Interviewer: What surface does this binder cover?

Designer: A mostly helical face, with neighbouring strand and loop residues, of a macro domain-containing protein from Euryarchaeota. All structures and outcomes here are computed predictions about the interface, not measurements.

Interviewer: The target sequence is MSEIVNTDLLGVQRGVIVHQVNCRGAMGRGLALSIRKKWPVVYSEYRKLFSSGELILGEIQMVQVGPELYVCNLAGQDRWGTDSPKTDLGAYSLAWPIVSLEAENLGLPVYAPWMFGCGLAGGDWSIVQPMIEALCPEVIWARRDSGHTWERHENYRGF

The starting 75-residue minibinder is RSLAEVLEEAFGDPLDAAIAARVLEALEEVRKSNSPEARRLLRRLLRRIRRQPPRSEEELQELFREFRRELARAA

Structure prediction before any mutation:
């Protein structure tokens, strides 16, 4: 099982921060909105990829936001919504290996939110966790333990 | 339970499960080689699968046989 750290994902100073995006050009909720607010360049690059027609399931996009800090947009779902699961495991099998290889090329650790793809997108963590850990063994899960306030959790989700 | 068994249960489409299994095998091989060319070849293969998914196990097998031949020529 990969390392779990009790930290704010958006506070990472060095590494690759991976978050799931849809293929429809929206970063309007949850972690994606928080990333958009903190690093507007991540959203502008994501919009360029969407507008060019290159944003498809399984695609990843590395966006540099500091000297040794990248945000990776990982297209793990086609649409958004809570009426059905949107997370696409096939996309993970194509995307997560590239995340691993790119981060290794950069000599940087990989950070991803605990329960990746399992919040609003509806993935099953009992499957997602072992799958991602096989594809990217170096992943570090960022989790806010119960000692953190609900307000930080809600701000994290973009409410 | 092995990871392969977890993934096979998780995928509703057997072809998607087979793709994932072969990617894991290829990824391990590429990491052991520690070769920039091997990494480039794997990236190219995954892009090809993403844009034109194989429609059968036979197409999948042929894609990975071609990848392995390219890997051997680059060695």
């Amino acid at each position: 099982m990969s390392e779990i750290v009790n930290t704010d994902l958006l506070g990472v100073q060095r590494g690759v921060i991976v978050h799931q995006v849809n293929c429809r050009g929206a970063m309007g909720r949850g972690l994606a909105l928080s990333i958009r607010k903190k690093w507007p360049v991540v959203y502008s690059e994501y919009r360029k990829l969407f507008s060019s027609g290159e944003l498809i399931l399984g695609e990843i996009q590395m966006v540099q936001v500091g000297p040794e800090l990248y945000v990776c947009n990982l297209a793990g779902q086609d649409r958004w919504g809570t009426d059905s699961p949107k997370t696409d495991l096939g996309a993970y099998s194509l995307a997560w290996p590239i995340v691993s290889l790119e981060a290794e090329n950069l000599g940087l650790p990989v950070y991803a939110p605990w329960m990746f793809g399992c919040g609003l997108a509806g993935g099953d963590w009992s499957i997602v966790q072992p799958m991602i850990e096989a594809l990217c063994p170096e992943v570090i899960w960022a989790r806010r333990d119960s000692g953190h306030t609900w307000e930080r959790h809600e701000n994290y989700r973009g409410f | 339970r092995s990871l392969a068994e977890v993934l096979e249960e998780a995928f509703g489409d057997p072809l998607d499960a087979a793709i994932a299994a072969r990617v894991l095998e290829a990824l391990e091989e590429v990491r052991k080689s520690n070769s920039p060319e091997a990494r480039r070849l794997l990236r190219r293969l995954l892009r090809r699968i993403r844009r034109q998914p194989p429609r059968s196990e036979e197409e999948l097998q042929e894609l990975f046989r071609e990848f392995r031949r390219e890997l051997a020529r680059a060695a």

Take binder mutations F11→K + L46→M. F11 touches target L89, G90 and M131, and L46 touches P97 and I98. Is my colleague right to expect weaker binding?

Designer: No, predicted binding is comparable, so the start remains our working design. K11 has no stable contact, while M46 meets target L94 and I98. Small gains elsewhere may offset the lost ring.

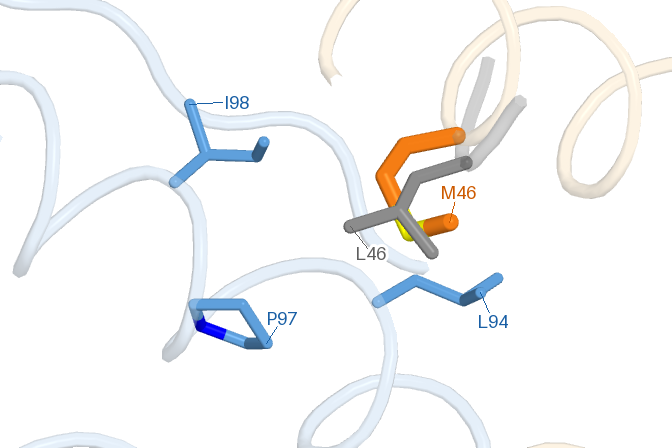
L46→M beside target L94, P97 and I98, with the old side chain gray, the new orange and target residues blue. Throughout, dashed lines are the polar contacts of just the one model drawn; the text goes by what most predictions agree on, which may be fewer bonds.

Interviewer: L27→A + R39→K: gain, loss or wash? L27 contacts target P97, L101 and L135; R39 contacts L101 and forms a salt bridge with E104.

Designer: A predicted loss. K39 keeps the bridge, but A27 only grazes P97, probably leaving a hydrophobic patch uncovered.

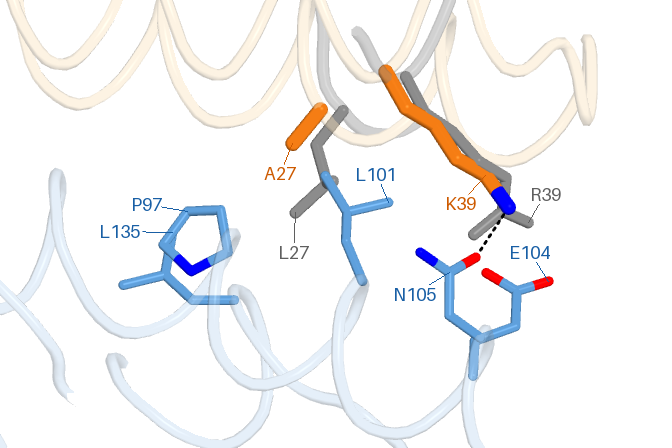
L27→A + R39→K near target P97, L101, E104 and L135.

Interviewer: Does L42→F + L46→V improve predicted affinity? L42 hardly reaches target L101, and L46 lies against P97 and I98.

Designer: Yes, predicted affinity is better, and this becomes the working design. F42 spans target P97, I98 and L101, while V46 meets L94 and I98. The larger ring and smaller neighbour may fit this nonpolar surface better together.

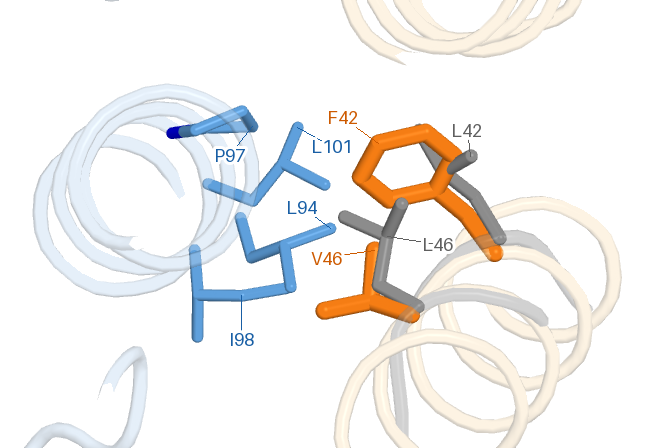
L42→F + L46→V beside target L94, P97, I98 and L101.

Interviewer: Would R31→M + R39→K be expected to raise or lower binding? R31 hydrogen-bonds to target S100 and the L135 backbone, touches P137, and pairs with E104 and E138. R39 bonds to the L101 backbone and E104.

Designer: Lower it, the prediction says. K39 still pairs with E104, but M31 merely rests against L101 and E104. Methionine probably cannot replace that polar network.

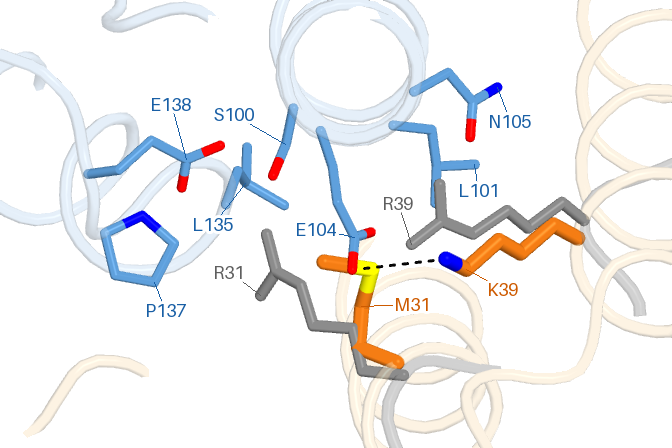
R31→M + R39→K near target S100, L101, E104 and E138.

Interviewer: Is A10→L + R50→Q predicted to be a better binder? A10 touches target I127; R50 lies across I56, L57, G58 and L94 and pairs with E59.

Designer: No, it is predicted to be far poorer. L10 still touches I127. Q50 bonds to the G58 backbone and touches L94, but lacks the salt bridge. That loss is a plausible cause, though contacts also disappear at binder L3, L7 and L27.

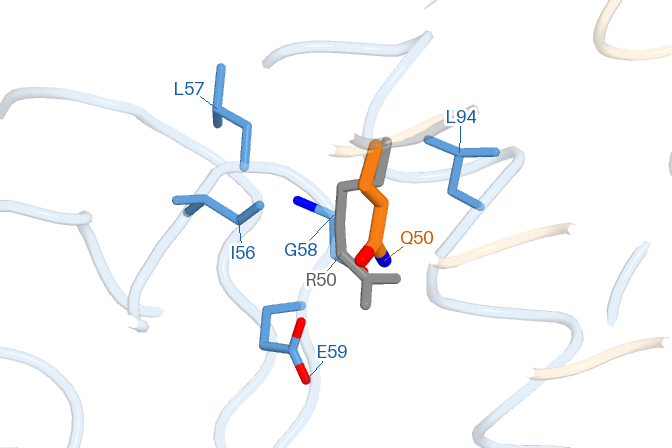
R50→Q beside target I56, L57, G58, E59 and L94.

Interviewer: Does V6→I + L24→Y destabilize the modelled association? V6 touches target P130, and L24 touches A134.

Designer: No, the modelled association is more stable, and both mutations carry forward. I6 stays on P130, Y24 reaches A134 and L135, and binder E9 now meets I127. Either larger side chain could be improving coverage.

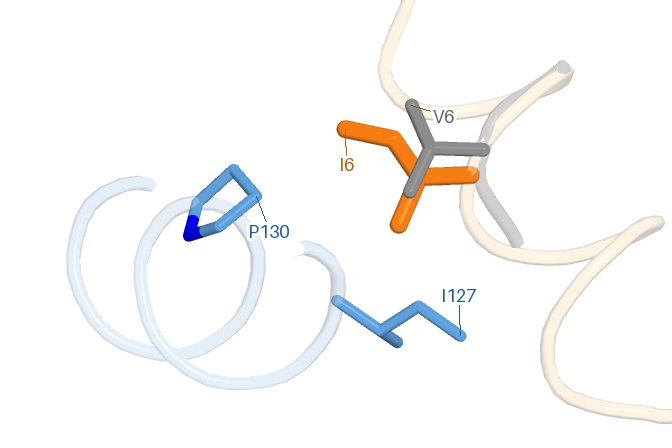
V6→I near target I127 and P130.

Interviewer: My colleague expects L27→R + F42→M to bind more poorly. Both old residues touch target P97 and L101, with L27 also on L135 and F42 on I98. Do you agree?

Designer: No, computed binding is comparable, so we keep the working design. R27 retains P97, hydrogen-bonds to S100 and pairs with E104, while M42 holds I98 and L101. Binder R31 and R39 lose their bonds to S100 and E104, so the gains may just be exchanges.

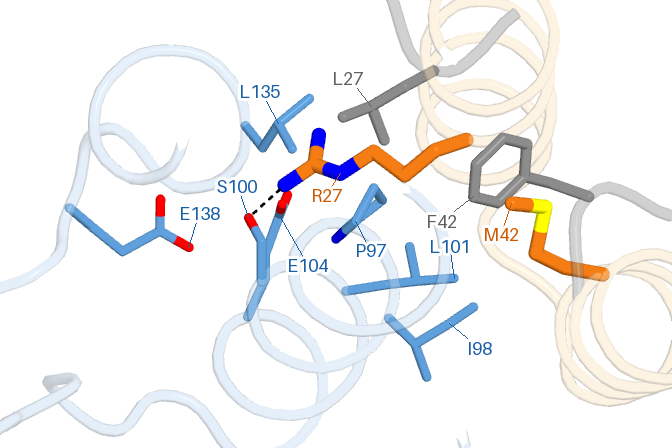
L27→R + F42→M near target P97, I98, S100, L101 and E104.

Interviewer: I6→V + L27→F, where I6 meets target P130 and L27 meets P97, L101 and L135: gain, loss or wash?

Designer: A predicted wash, and neither is kept. V6 holds P130, and F27 adds S100 to leucine's contacts, but binder R31 loses its bond to S100. The ring seems tolerated.

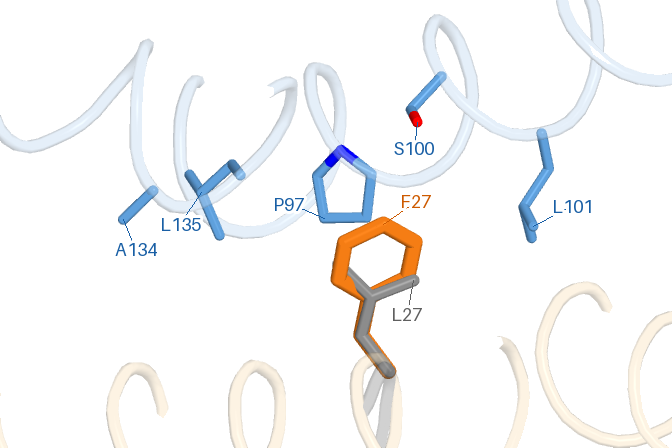
L27→F beside target P97, S100, L101 and L135.

Interviewer: Does R31→K + R47→K improve computed affinity? R31 now bonds to target S100 and the L135 backbone and touches P137; R47 has no lasting contact.

Designer: No, expected affinity is about equal, so the working design stands. K47 stays unengaged. K31 bonds to S100 and pairs with E104 and E138, but binder R39 loses its bridge to E104, perhaps cancelling the benefit.

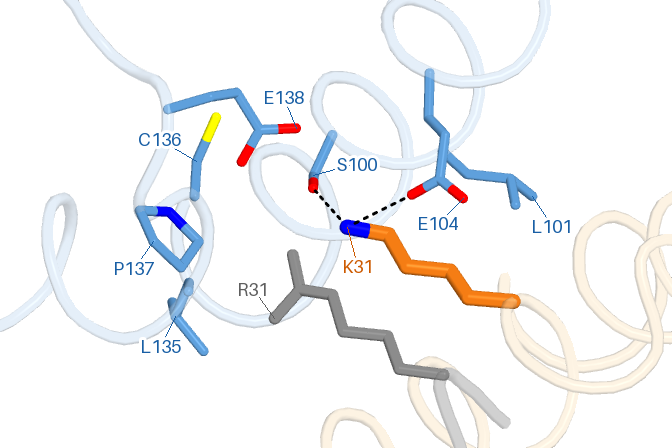
R31→K near target S100, E104, L135 and E138.

Interviewer: Would I6→G + F42→E be predicted to raise or lower binding? I6 covers target P130, and F42 covers P97, I98 and L101.

Designer: Lower it sharply, by prediction. The binder cannot be placed reliably, so new contacts are unknown. Glycine can destabilize a helix, and glutamate suits a hydrophobic patch poorly; either could contribute.

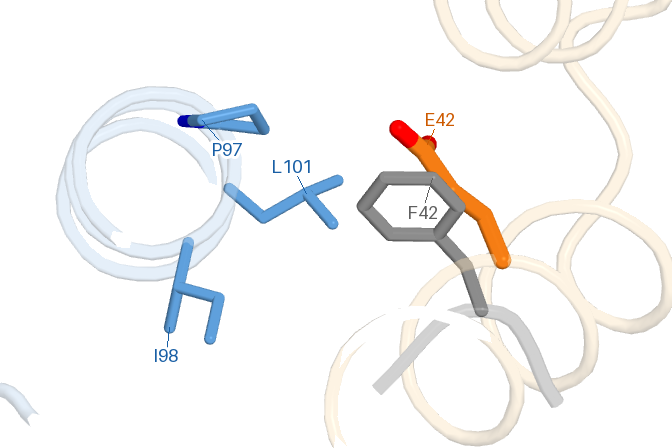
F42→E with target P97, I98 and L101.

Interviewer: Is A20→R + R51→Q expected to be a better binder? A20 just brushes target S93, and R51 rests on I56.

Designer: No, the modelled binding is far poorer. R20 gains a hydrogen bond to S93, while Q51 nearly loses I56. The contacts don't explain so large a drop, though crowding at position 20 is possible.

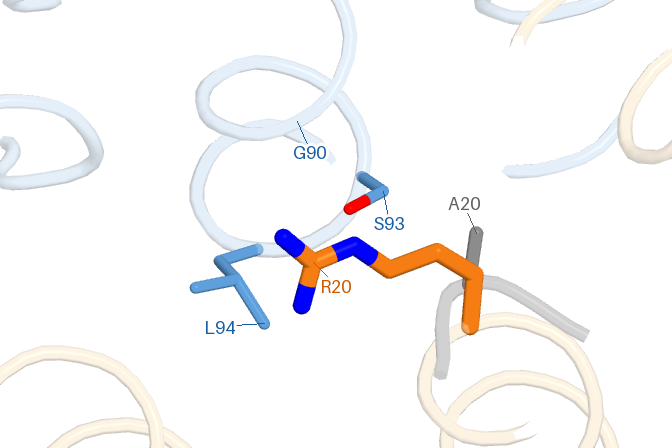
A20→R near target G90, S93 and L94.

Interviewer: Does R31→K + N34→G destabilize the modelled association? R31 holds target S100, L135 and P137, while N34 sits in a loop without consistent target contact.

Designer: No, predicted stability is about the same, and neither carries forward. G34 is also unengaged, and K31 again gains E104 and E138 as binder R39 loses its bridge. Lysine looks like an even trade here.

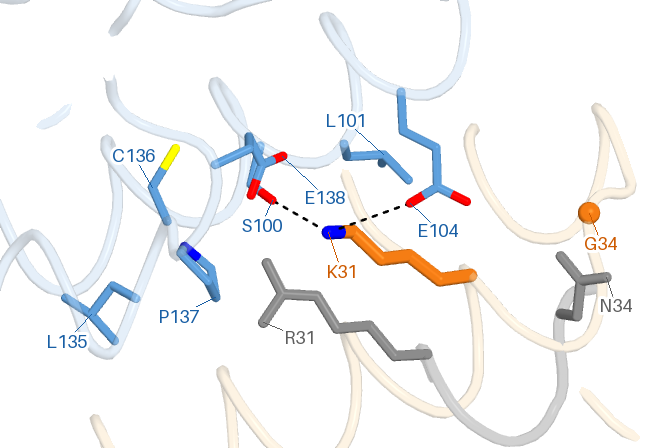
R31→K + N34→G with target S100, E104 and E138.

Interviewer: R39 pairs with target E104, and F42 covers P97, I98 and L101. Is my colleague right to expect R39→K + F42→L to bind more poorly?

Designer: Yes, far more poorly in the prediction. K39 keeps the bridge and bonds to N105, but L42 reaches only L101. Uncovering P97 and I98 probably hurts, though lysine may share the blame.

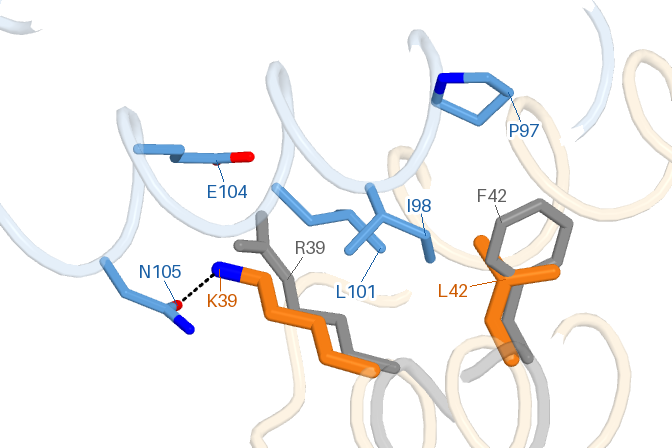
R39→K + F42→L near target P97, I98, L101, E104 and N105.

Interviewer: R1→Q + R43→L: gain, loss or wash? R1 bonds to the target S126 backbone; R43 touches I98 and pairs with E102.

Designer: A computed loss. Q1 has no stable partner, and L43 keeps only I98. Either missing polar interaction could matter.

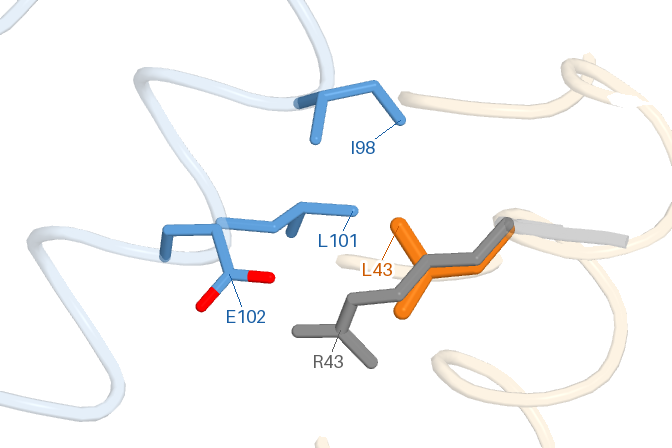
R43→L beside target I98, L101 and E102.

Interviewer: Does F11→Q + Y24→R improve modelled affinity? F11 contacts target L89, G90 and M131, and Y24 contacts A134 and L135.

Designer: No, predicted affinity is poorer. Q11 only skims L89 and G90, and R24 trades packing for a bond to the A134 backbone. Since the mutant with K11 broke even, losing tyrosine may matter more, but that is not isolated.

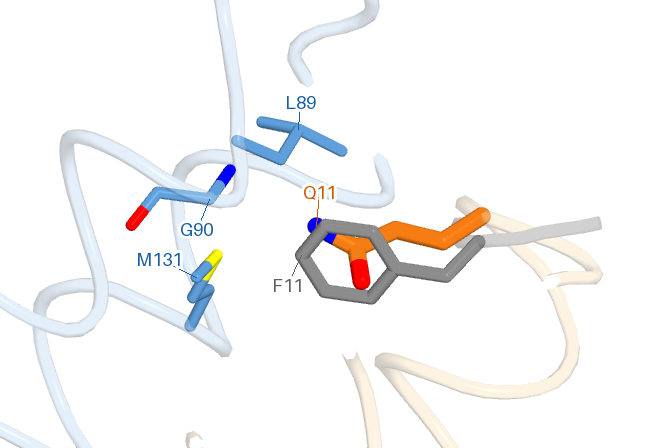
F11→Q near target L89, G90 and M131.

Interviewer: Would R31→H + R50→E be expected to raise or lower binding? R31 engages target S100, L135 and P137; R50 covers I56 through G58 and L94, and pairs with E59.

Designer: It is expected to lower it greatly. H31 bonds only to E104, and E50 puts a negative charge beside E59. Repulsion is a likely contributor, even though binder R47 now pairs with E59.

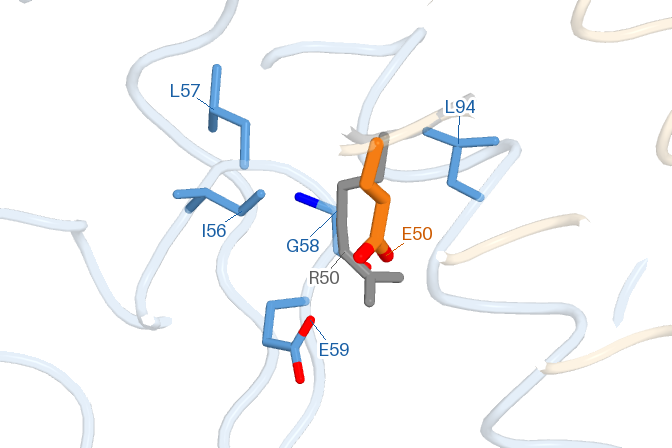
R50→E beside target I56, G58, E59 and L94.

Interviewer: Is A20→L + R39→Y predicted to be a better binder? A20 scarcely meets target S93, and R39 pairs with E104.

Designer: No, it is computed to be far poorer. L20 reaches S93, M131 and L135, while Y39 touches only L101. The lost charge may matter, but both mutants that enlarge A20 fare badly, suggesting limited room.

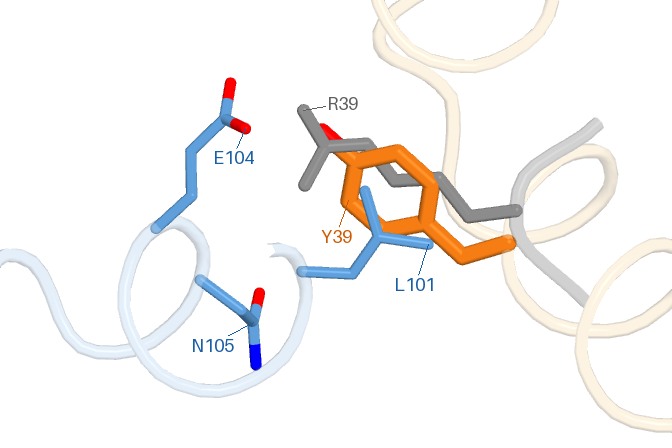
R39→Y near target L101, E104 and N105.

Interviewer: Does L7→I + F42→L destabilize the computed association? L7 grazes target M131, and F42 spans P97, I98 and L101.

Designer: Yes, the predicted association is less stable. I7 makes no lasting contact, and L42 again holds only L101. This second decline with leucine suggests position 42 needs more reach.

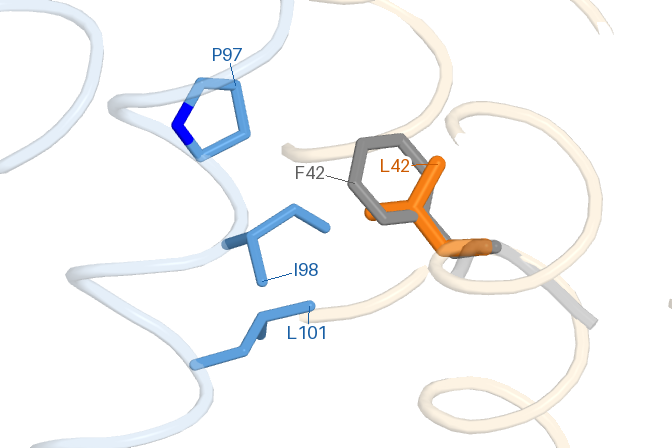
F42→L beside target P97, I98 and L101.

Interviewer: My colleague expects F11→L + R31→K to bind more poorly. F11 touches target L89, G90 and M131; R31 holds S100, L135 and P137. Is that right?

Designer: No, it is predicted to bind more strongly and becomes the working design. L11 meets L89, S93 and M131, K31 bonds to S100 and pairs with E138, and binder L7 and A10 settle against M131. Earlier K31 mutants broke even, so leucine may let the first helix seat better, alone or together with lysine.

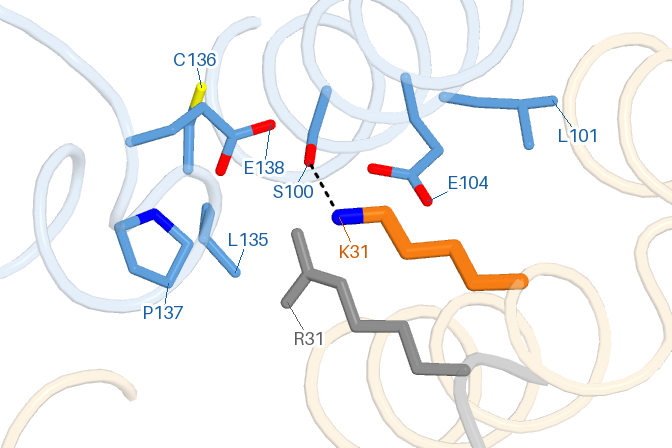
R31→K near target S100, E104 and E138.

Interviewer: Which design is best overall?

Designer: That one, with V6→I + F11→L + L24→Y + R31→K + L42→F + L46→V. Its predicted binding is far better than the start's, with a confidently modelled interface.

Its sequence is RSLAEILEEALGDPLDAAIAARVYEALEEVKKSNSPEARRLFRRLVRRIRRQPPRSEEELQELFREFRRELARAA

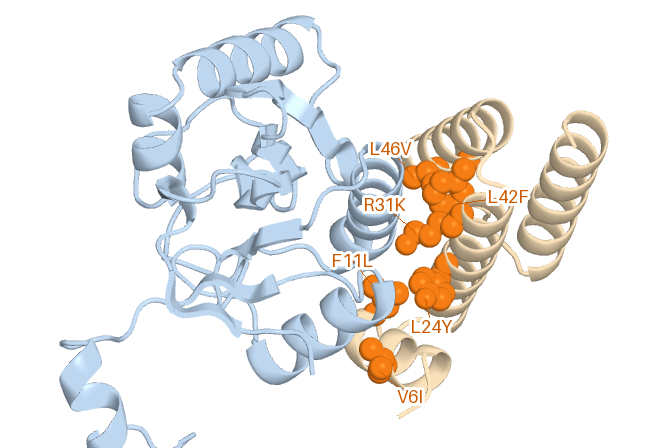
The final complex, with the target pale blue, the binder pale orange and side chains that differ from the start as orange spheres.

Interviewer: What does this target want from a binder?

Designer: The predictions favor a hydrophobic centre with positive charges around it, though paired mutations leave individual credit uncertain. Binder F42, V46, I49 and L27 cover target L94, P97, I98 and L101. I6, L11 and Y24 extend that cover over L89, P130, M131 and L135. Around them, R50 pairs with target E59, R43 with E102, and K31 with E138, while R39 serves the edge near E104 and N105.

They favor a large nonpolar side chain at binder position 42, a substantial one at 27, a small one at 20, and lysine or arginine at 31. They argue against leucine or glutamate at 42, alanine at 27, glycine at 6, and removing the positive charge at 50, especially by placing an acid beside target E59.